The surface this binder covered was the exposed face of a β-sheet, lined with greasy and aromatic side chains, broken by a few charged ones and edged by loops. It belonged to a collagen triple helix repeat protein from Dyadobacter, and the chain used here may be only one domain of it.

Target sequence: MVACDGDKGDVGPAGPQGPAGPAGAQGPKGDSGVNGQDGMGARMFTTGPVKSTEGGYVAGKNLSTEDSTYIANSSVFVYVKSQNRWWNMPGIVRWDGDKFTNYGVFSRLGNARVFITLQALNWSEDQPTAPDRDFQDIRVLFVPADQFRLNADLQKSSYEETIAALGLKDSDAVKVD

The binder was a 71-residue miniprotein, with one long helix and a small sheet that lay against the target.

Starting binder sequence: MDFYVVDMPEEGYKVLQAKLKKSKEEIKNKISEKFEVVRAIEDGDEVYVIIRSEASPEEVKKFLEEELKKQ

Predicted starting complex, target first:
């Protein structure tokens, strides 16, 4: 195993032991492991189809105390579905005509609520405001951060590879608020 | 006003979090005097402002605390 301990050196100033996580997130989720719930396993959430506003989208969920703790100790992985394909976030989504939008992701846990923000940071169009887009879905996945080899592998994986590695199906996603 | 500063994964961006004691626009305008603001987000009684900056989170926080005291 050559995975570095970067995931373990998490920045989360709120999280006493949280790893850095791919999104710098403390962004916990899901007050119910209704699907795929074998203890503290990975949890996946879906927004369904959404439209961005002001170049972004905010997904939130009120949490039980148990879910708050679980999510505070998880890494966050985010994917958007656009043009019938999954795109890893943070990252660049591209459209016909050499158009692109570069999206950042951050999450926040506070007051028994988590939210995940997807936000356009820069874009190809010559305009002062971010273009708005339709997303077929946004998926947010929480994976216990102390599984260092798994987390390192997932950072290099597509959405399809990730859910296969975790034994998840699309139907295991739980809708956000 | 107390700020919490978080790095975004994208290099050169930060998120500033504060309690919404003034309008979102007032907070956005004040921060924009020093930093390039990408967006301000209001959620409940909090505001989050995404800025573009190469400064460390500590440098950004210190600057904001000093600047906001000069109101």
């Amino acid at each position: 195993m050559v995975a570095c301990d970067g995931d373990k050196g998490d920045v989360g100033p709120a999280g006493p032991q949280g790893p850095a996580g791919p999104a710098g997130a403390q962004g916990p989720k899901g007050d119910s492991g209704v699907n795929g719930q074998d203890g503290m396993g990975a949890r996946m959430f879906t927004t369904g189809p959404v439209k961005s506003t002001e170049g972004g989208y905010v997904a939130g969920k009120n949490l039980s105390t148990e879910d708050s703790t679980y999510i505070a100790n998880s890494s966050v992985f985010v994917y958007v579905k656009s043009q019938n394909r999954w795109w890893n976030m943070p990252g660049i989504v591209r459209w016909d005509g050499d158009k692109f939008t570069n999206y950042g992701v951050f999450s926040r846990l506070g007051n028994a609520r988590v939210f995940i923000t997807l936000q356009a940071l820069n874009w190809s169009e010559d305009q002062p405001t971010a273009p708005d887009r339709d997303f077929q879905d946004i998926r947010v996945l929480f994976v216990p951060a102390d599984q260092f080899r798994l987390n390192a592998d997932l950072q290099k994986s597509s959405y399809e590879e990730t859910i296969a590695a975790l034994g998840l199906k699309d139907s295991d996603a739980v809708k956000v608020d | 006003m107390d700020f919490y500063v978080v790095d975004m994964p994208e290099e050169g961006y930060k998120v500033l979090q504060a309690k919404l004691k003034k309008s979102k626009e007032e907070i956005k305008n004040k921060i924009s005097e020093k930093f390039e603001v990408v967006r301000a987000i209001e959620d409940g009684d909090e505001v989050y402002v995404i800025i573009r900056s190469e400064a460390s989170p500590e440098e950004v926080k210190k600057f904001l605390e000093e600047e906001l005291k000069k109101q």

On the target, Val58, Phe106, Phe115, Thr117 and Leu121 supplied most of the greasy surface, Arg108 and Arg113 positive charge, and Glu54 negative charge. The binder met them with Met8 and Glu10 from a loop, Tyr13 and Val15 from its second strand, Arg39, Ile41 and Asp43 from its third, and Tyr48 and Ile50 from its fourth. Structures and changes in binding alike were computed, never measured. Each candidate altered the parent, the best design up to that point.

The first candidate combined D43A and E46R. Asp43, on the third strand, formed a salt bridge with the target's Arg113; Glu46, at the start of the fourth, only grazed the target's Arg108 and Asn111. The binder with D43A and E46R should bind the target much less avidly than the parent, which was kept. The model settled on no trustworthy placement, so new contacts could not be read. The pair removed one negative charge and replaced another with a positive one beside target arginines, a plausible source of repulsion.

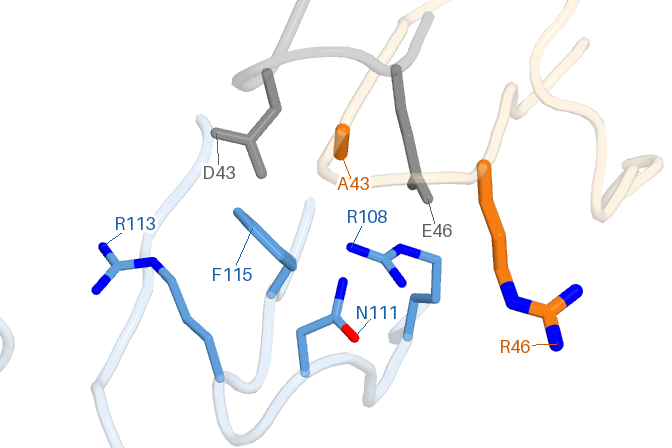
D43A and E46R near the target's Arg108, Asn111, Arg113 and Phe115, with the old side chains gray, the new ones orange and the target's residues blue. In every panel, a dashed line is a polar contact in that particular model; some don't hold up in repeat predictions, and the text doesn't count them.

The next candidate carried Q17W and R39N. Gln17, on the second strand, brushed the target's Arg108. Arg39, on the third, lay against the target's Glu54 and Gln119, with a salt bridge to Glu54 and hydrogen bonds to Gln119 and the backbone of Thr53. Versus the parent, the Q17W, R39N variant was probably an equally good binder, and the parent stayed. Trp17 now packed against Arg108, while Asn39 kept the Gln119 hydrogen bond but lost the salt bridge. The gain at one site may have offset the loss at the other.

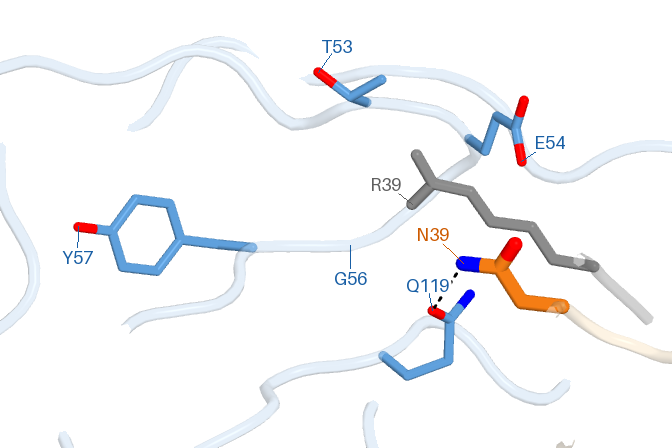
R39N near the target's Thr53, Glu54, Gly56, Tyr57 and Gln119.

M8I and I50Y came together next. Met8, in the loop after the first strand, packed against the target's Gly104 and Val105; Ile50, on the fourth strand, rested on the target's Gln119. With M8I and I50Y applied, binding to the target was presumably reduced by a wide margin, and the parent was retained. No reliable placement emerged, so the contacts could not show which change did the harm. Both altered side-chain shape at positions that had been in contact, which may have upset the fit.

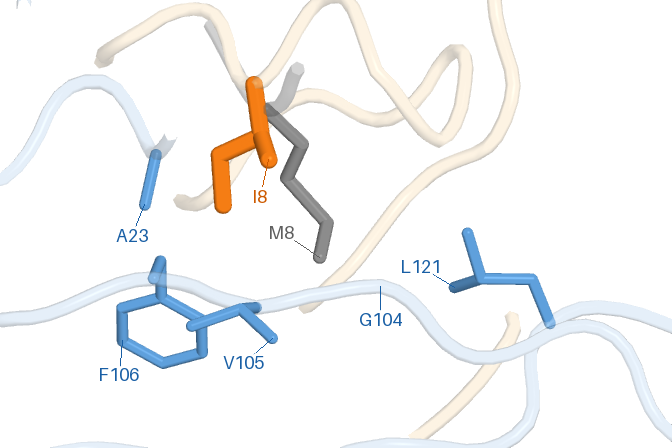
M8I, laid onto the earlier design's pose, near the target's Ala23, Gly104, Val105, Phe106 and Leu121.

E46D was then tried alone. Glu46 had made only glancing contact with the target's Arg108 and Asn111, and the change shortened the side chain while keeping its charge. Predicted outcome for E46D: no change in affinity, so the parent remained. Asp46 held no lasting contact with the target. Losing so faint a touch would be expected to cost little.

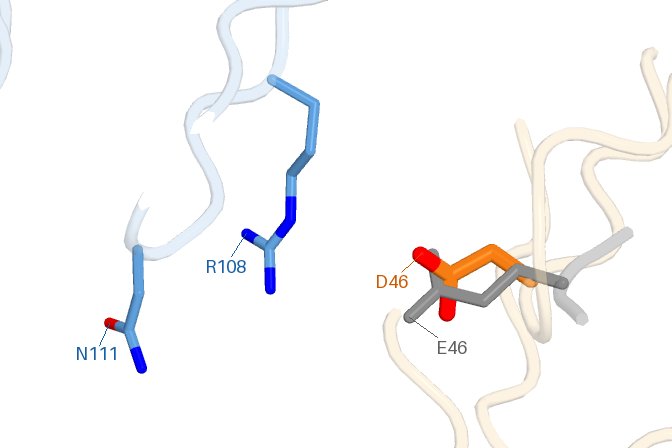
E46D near the target's Arg108 and Asn111.

E46S revisited the same position, replacing the glancing glutamate with a small, uncharged, polar residue. The binder with E46S should bind the target more avidly than the parent, and it became the new parent. Ser46 made no steady contact either, though the binder shifted on the surface. The contacts did not explain the gain.

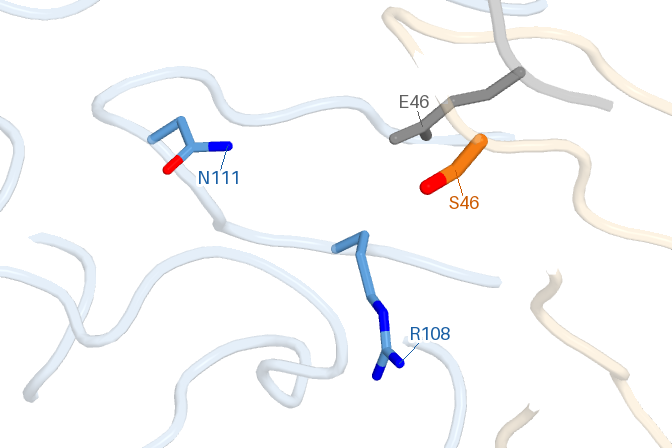
E46S near the target's Arg108 and Asn111.

Y48F removed only a hydroxyl group. Tyr48, on the fourth strand, packed against the target's Phe106, Arg108 and Phe115. Versus the parent, the Y48F variant was probably the weaker binder, and it was not carried forward. Phe48 kept both phenylalanines but lost Arg108. The binder's Val6, Met8 and Gln17 gained contacts as it shifted, while its Val38 lost the target's Gln119. Losing a polar group beside the charged arginine may have contributed.

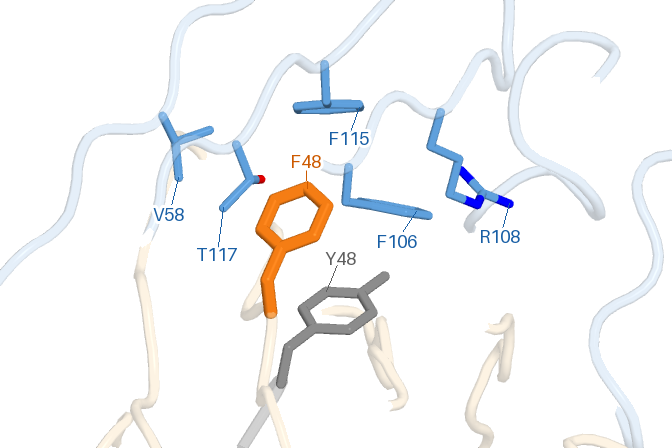
Y48F near the target's Val58, Phe106, Arg108, Phe115 and Thr117.

I41L moved a branch in a greasy side chain. Ile41, in the middle of the third strand, packed against the target's Val58 and Thr117. With I41L applied, binding to the target was presumably reduced, and the parent was kept. Leu41 still covered Val58 but exchanged Thr117 for Phe115 as the binder moved. Greasiness was preserved, so the altered shape probably mattered in this setting.

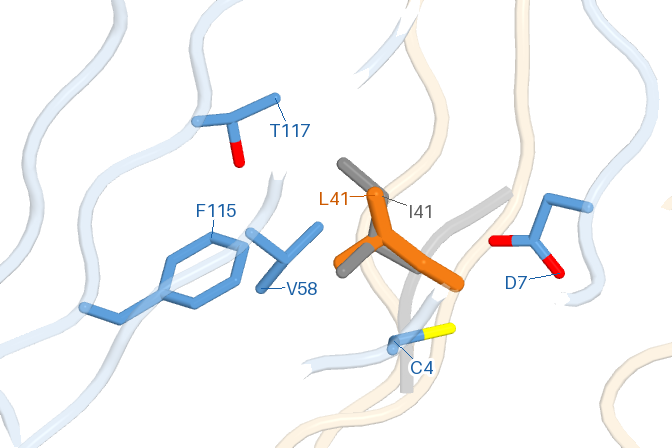
I41L, with the old binder laid onto the new pose, near the target's Cys4, Asp7, Val58, Phe115 and Thr117.

Y4F took the hydroxyl from a tyrosine on the first strand, where Tyr4 packed against the target's Arg108. Predicted outcome for Y4F: no change in affinity, and the parent stayed. Phe4 had no lasting contact with the target, and the binder shifted. The lost contact was apparently dispensable, or was made up for elsewhere.

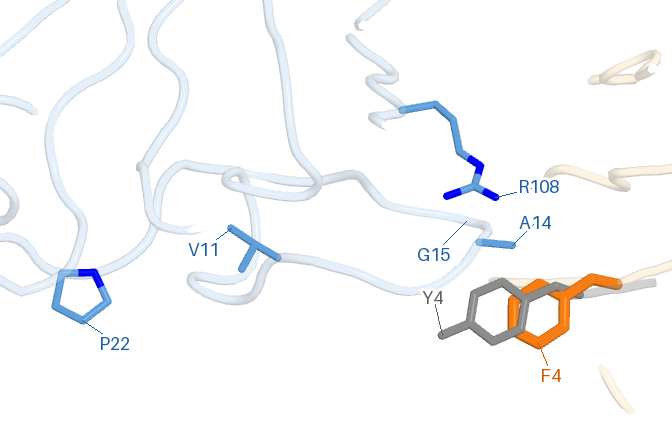
Y4F near the target's Val11, Ala14, Gly15, Pro22 and Arg108.

Q17R placed a positive charge on the second strand, where Gln17 now made a hydrogen bond to the target's Arg108. The binder with Q17R should bind the target less avidly than the parent, so the change was dropped. Arg17 lost that bond and found no steady replacement, and the binder shifted. Two positive charges repel, which likely made this a poor place for arginine.

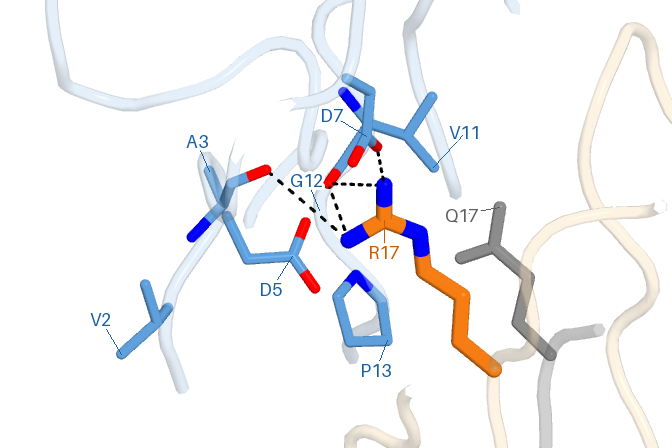
Q17R near the target's Val2, Ala3, Asp5, Asp7, Val11, Gly12 and Pro13.

E10S shortened a loop side chain and removed its charge. Glu10 packed against the target's Pro90, Gly104 and Leu121. Versus the parent, the E10S variant was probably the stronger binder, and it became the new parent. Ser10 only skimmed those residues and Tyr103. Elsewhere the binder's Met8 packed against Val105 and its Arg39 formed a salt bridge with Glu54, though its Val38 lost Gln119. Removing a charge from largely greasy surroundings may have helped.

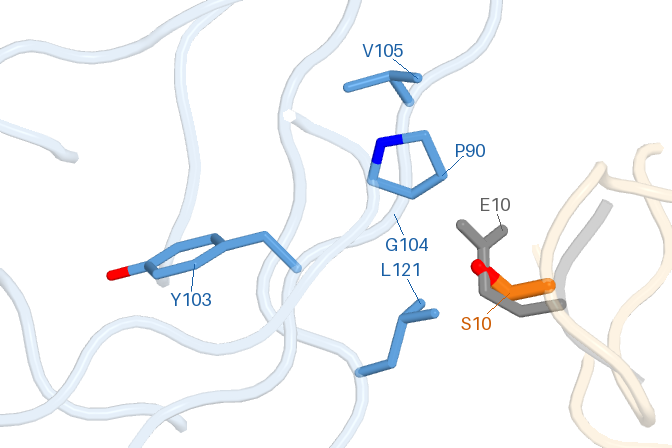
E10S near the target's Pro90, Tyr103, Gly104, Val105 and Leu121.

D43L, tried alone, exchanged a charged side chain for a greasy one. Asp43 formed a salt bridge with the target's Arg113 and also packed against its Phe115. With D43L applied, binding to the target was presumably much reduced, and the parent was retained. There was again no dependable placement from which to read new contacts. Loss of the charge pairing with Arg113 was one possible cause.

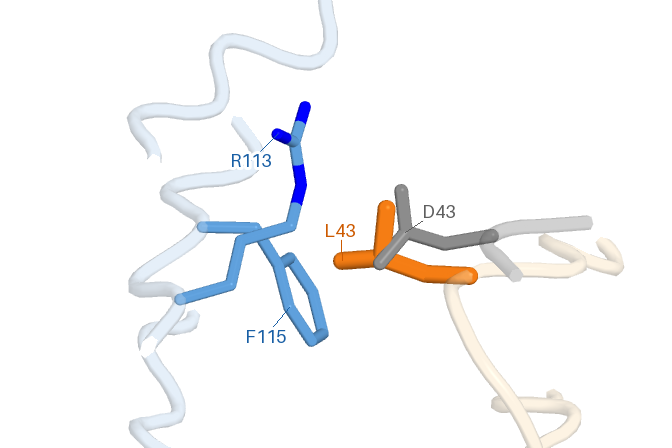
D43L near the target's Arg113 and Phe115.

The same D43L returned with P9K and Q17E. Pro9, in the loop, lightly touched the target's Ala20, Pro90 and Val105; Gln17 made a hydrogen bond to Arg108; and Asp43 kept its contacts with Arg113 and Phe115. Predicted outcome for P9K, Q17E and D43L: gain of affinity, and all three were carried forward. Glu17 formed a salt bridge with Arg108, Leu43 packed against Val58 and Phe115, and Lys9 lightly touched Gln17, Gly18, Pro19 and Pro90 of the target. Opposite charges at Arg108 probably helped, but the three changes could not be credited separately.

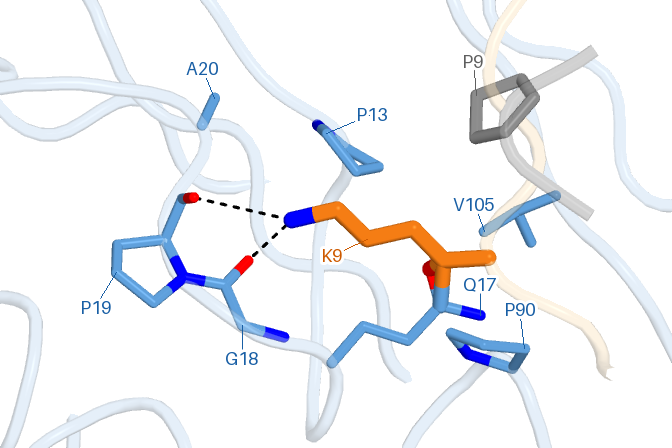
P9K near the target's Pro13, Gln17, Gly18, Pro19, Ala20, Pro90 and Val105.

I41L also came back, now with D7N. Asp7, at the end of the first strand, grazed the target's Phe106, and Ile41 had only light contact with the target's Val58, Thr117 and Gln119. The binder with D7N and I41L should bind the target more avidly than the parent, and it became the new parent. Leu41 packed against Phe106 and Thr117, while Asn7 merely brushed the target's Gln17. The binder's Lys9 gained Pro90 and its Val38 gained Leu121, but its Val6 lost Phe106 and Arg108. Firmer greasy packing by Leu41 was a likely contributor, though D7N was not tested apart from it.

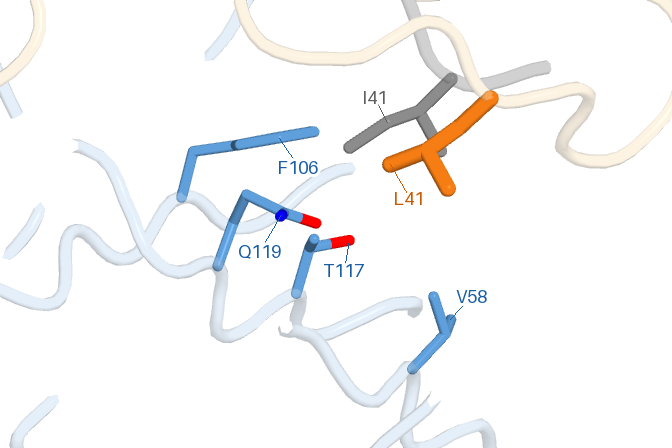
I41L near the target's Val58, Phe106, Thr117 and Gln119.

K30L, V38I and S46E were combined next. Lys30, on the helix, and Ser46 had no steady contact with the target, while Val38, on the third strand, packed against the target's Leu121. Versus the parent, the K30L, V38I, S46E variant was probably an equally good binder, and the parent stayed. Ile38 kept Leu121, and the other two positions remained without lasting contact. The binder's Leu41 lost Phe106 in the shift. Swapping one greasy residue for another at position 38 kept its contact, but the separate effects were hidden.

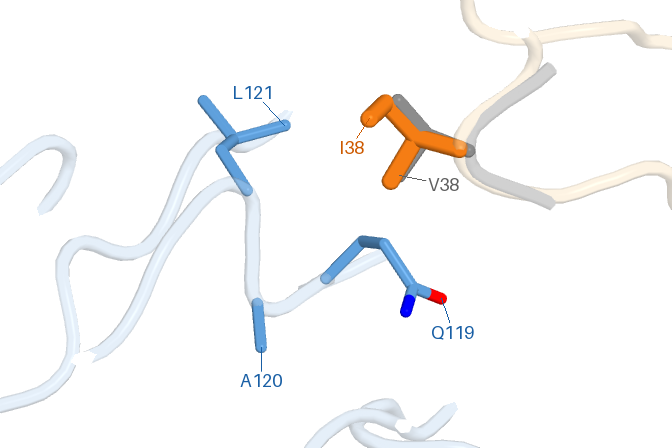
V38I near the target's Gln119, Ala120 and Leu121.

M8L and K9A altered neighboring loop residues. Met8 packed against the target's Gly104, Val105 and Leu121, and Lys9 against its Met1 and Pro90. With M8L and K9A applied, binding to the target was presumably much reduced, and the parent was kept. Leu8 exchanged Val105 for Phe106, and Ala9 only grazed the surface. The binder's Tyr13 gained a hydrogen bond to the backbone of Leu121, but its Val38 lost that residue. The shorter side chain at position 9 probably gave up useful packing.

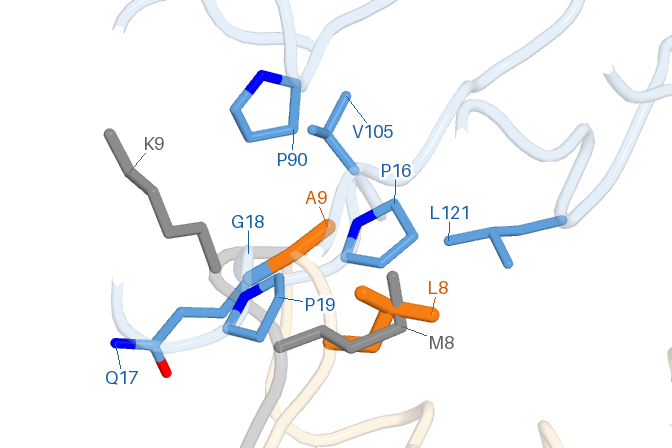
M8L and K9A near the target's Pro16, Gln17, Gly18, Pro19, Pro90, Val105 and Leu121.

L16A, F35Y and S46E followed together. Leu16 on the second strand, Phe35 in a loop and Ser46 on the fourth strand all lacked steady contact with the target. Predicted outcome for L16A, F35Y and S46E: a large loss of affinity, and the parent was retained. Glu46 grazed the target's Asn111, and the other two still touched nothing there. The binder's Lys9 lost Pro90 and its Leu41 lost Phe106. Those losses fit the decline, but the contacts did not show which change caused them.

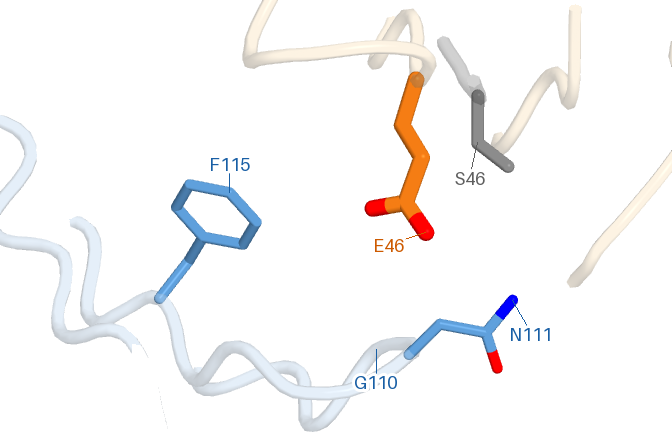
S46E near the target's Gly110, Asn111 and Phe115.

M8L was then joined by K9Q and E11N. Met8 and Lys9 had the parent's contacts described before, and Glu11, in the same loop, had none that lasted. The binder with M8L, K9Q and E11N should bind the target less avidly than the parent, which remained in place. Leu8 now packed only against Phe106. Gln9 packed against Pro90 and Gly104 and made a hydrogen bond to the backbone of Val105, while Asn11 stayed clear of the target. The binder's Val38 lost Leu121, and its Leu41 traded Phe106 for Val58. Reduced packing at position 8 may have outweighed the new polar contact.

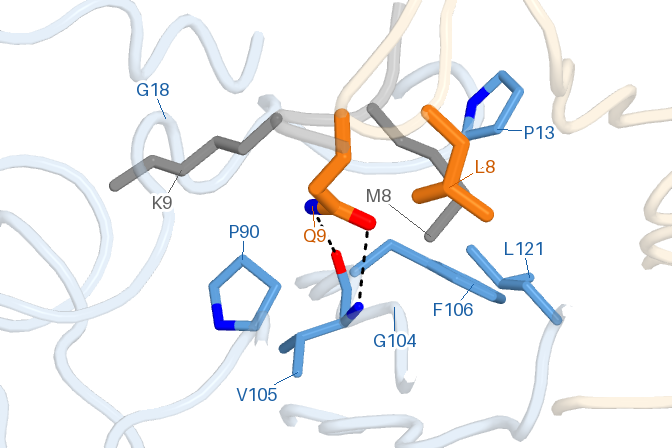
M8L and K9Q near the target's Pro13, Gly18, Pro90, Gly104, Val105, Phe106 and Leu121.

Finally, Y48F was paired with V6H. Val6, on the first strand, lightly touched the target's Gly18, while Tyr48 packed against Phe106 and Arg108 and made a hydrogen bond to Arg108. Versus the parent, the V6H, Y48F variant was probably an equally good binder, and it did not replace the parent. Phe48 kept both packing contacts but lost the hydrogen bond; His6 brushed the target's Gly15 and Pro16. Keeping the packing on Arg108 may have limited the cost of the lost hydroxyl.

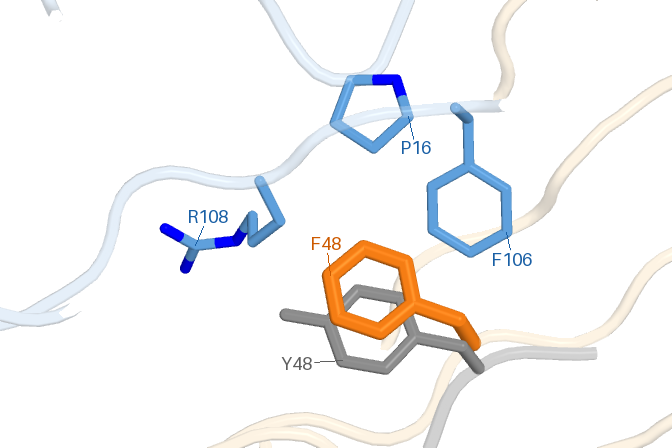
Y48F near the target's Pro16, Phe106 and Arg108.

The best design was therefore the parent carrying D7N, P9K, E10S, Q17E, I41L, D43L and E46S. It was predicted to bind far better than the starting binder, with a confidently modelled interface.

Final binder sequence: MDFYVVNMKSEGYKVLEAKLKKSKEEIKNKISEKFEVVRALELGDSVYVIIRSEASPEEVKKFLEEELKKQ

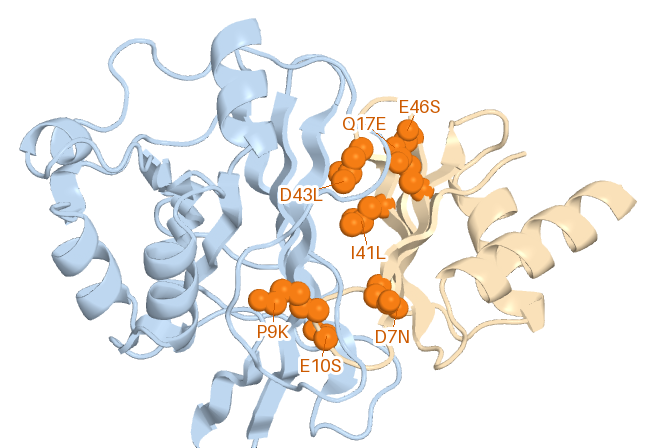
The whole final complex, with the target pale blue, the binder pale orange and the side chains that differ from the start shown as orange spheres.

For this target, the predictions favored a greasy center with charges placed at its edges. In the final model, the binder's Val15, Leu41, Leu43, Tyr48 and Ile50 gathered around the target's Phe106, with Leu43 also reaching Val58 and Phe115. Positions 41 and 43 called for greasy side chains in that final setting, but leucine at either one was predicted to hurt when introduced alone earlier. Such changes are best judged together with their surroundings.

Near the target's Arg108, the predictions favored a negative or neutral polar residue at position 17 over arginine. Glutamate formed a salt bridge there, although its benefit was never isolated. Tyrosine at 48 was the safer choice: phenylalanine was predicted to be weaker alone and about equal alongside V6H. Arg39 paired with Glu54 and Gln119, but the near-neutral result for R39N with Q17W left its importance open.

In the loop, methionine at 8 suited the patch formed by Gly104, Val105 and Leu121; every candidate that replaced it was predicted to be worse, though always with other changes present. Lysine at 9 packed against Met1 and Pro90, and serine at 10 was favored over glutamate. Val38 and Tyr13 covered Leu121, and isoleucine at 38 also kept that contact. At position 46, serine was favored over glutamate when tested directly, for reasons the contacts did not reveal. The main things to avoid were added positive charge facing Arg108, loss of packing around Met8 and Lys9, and the assumption that a residue without target contact can be changed freely.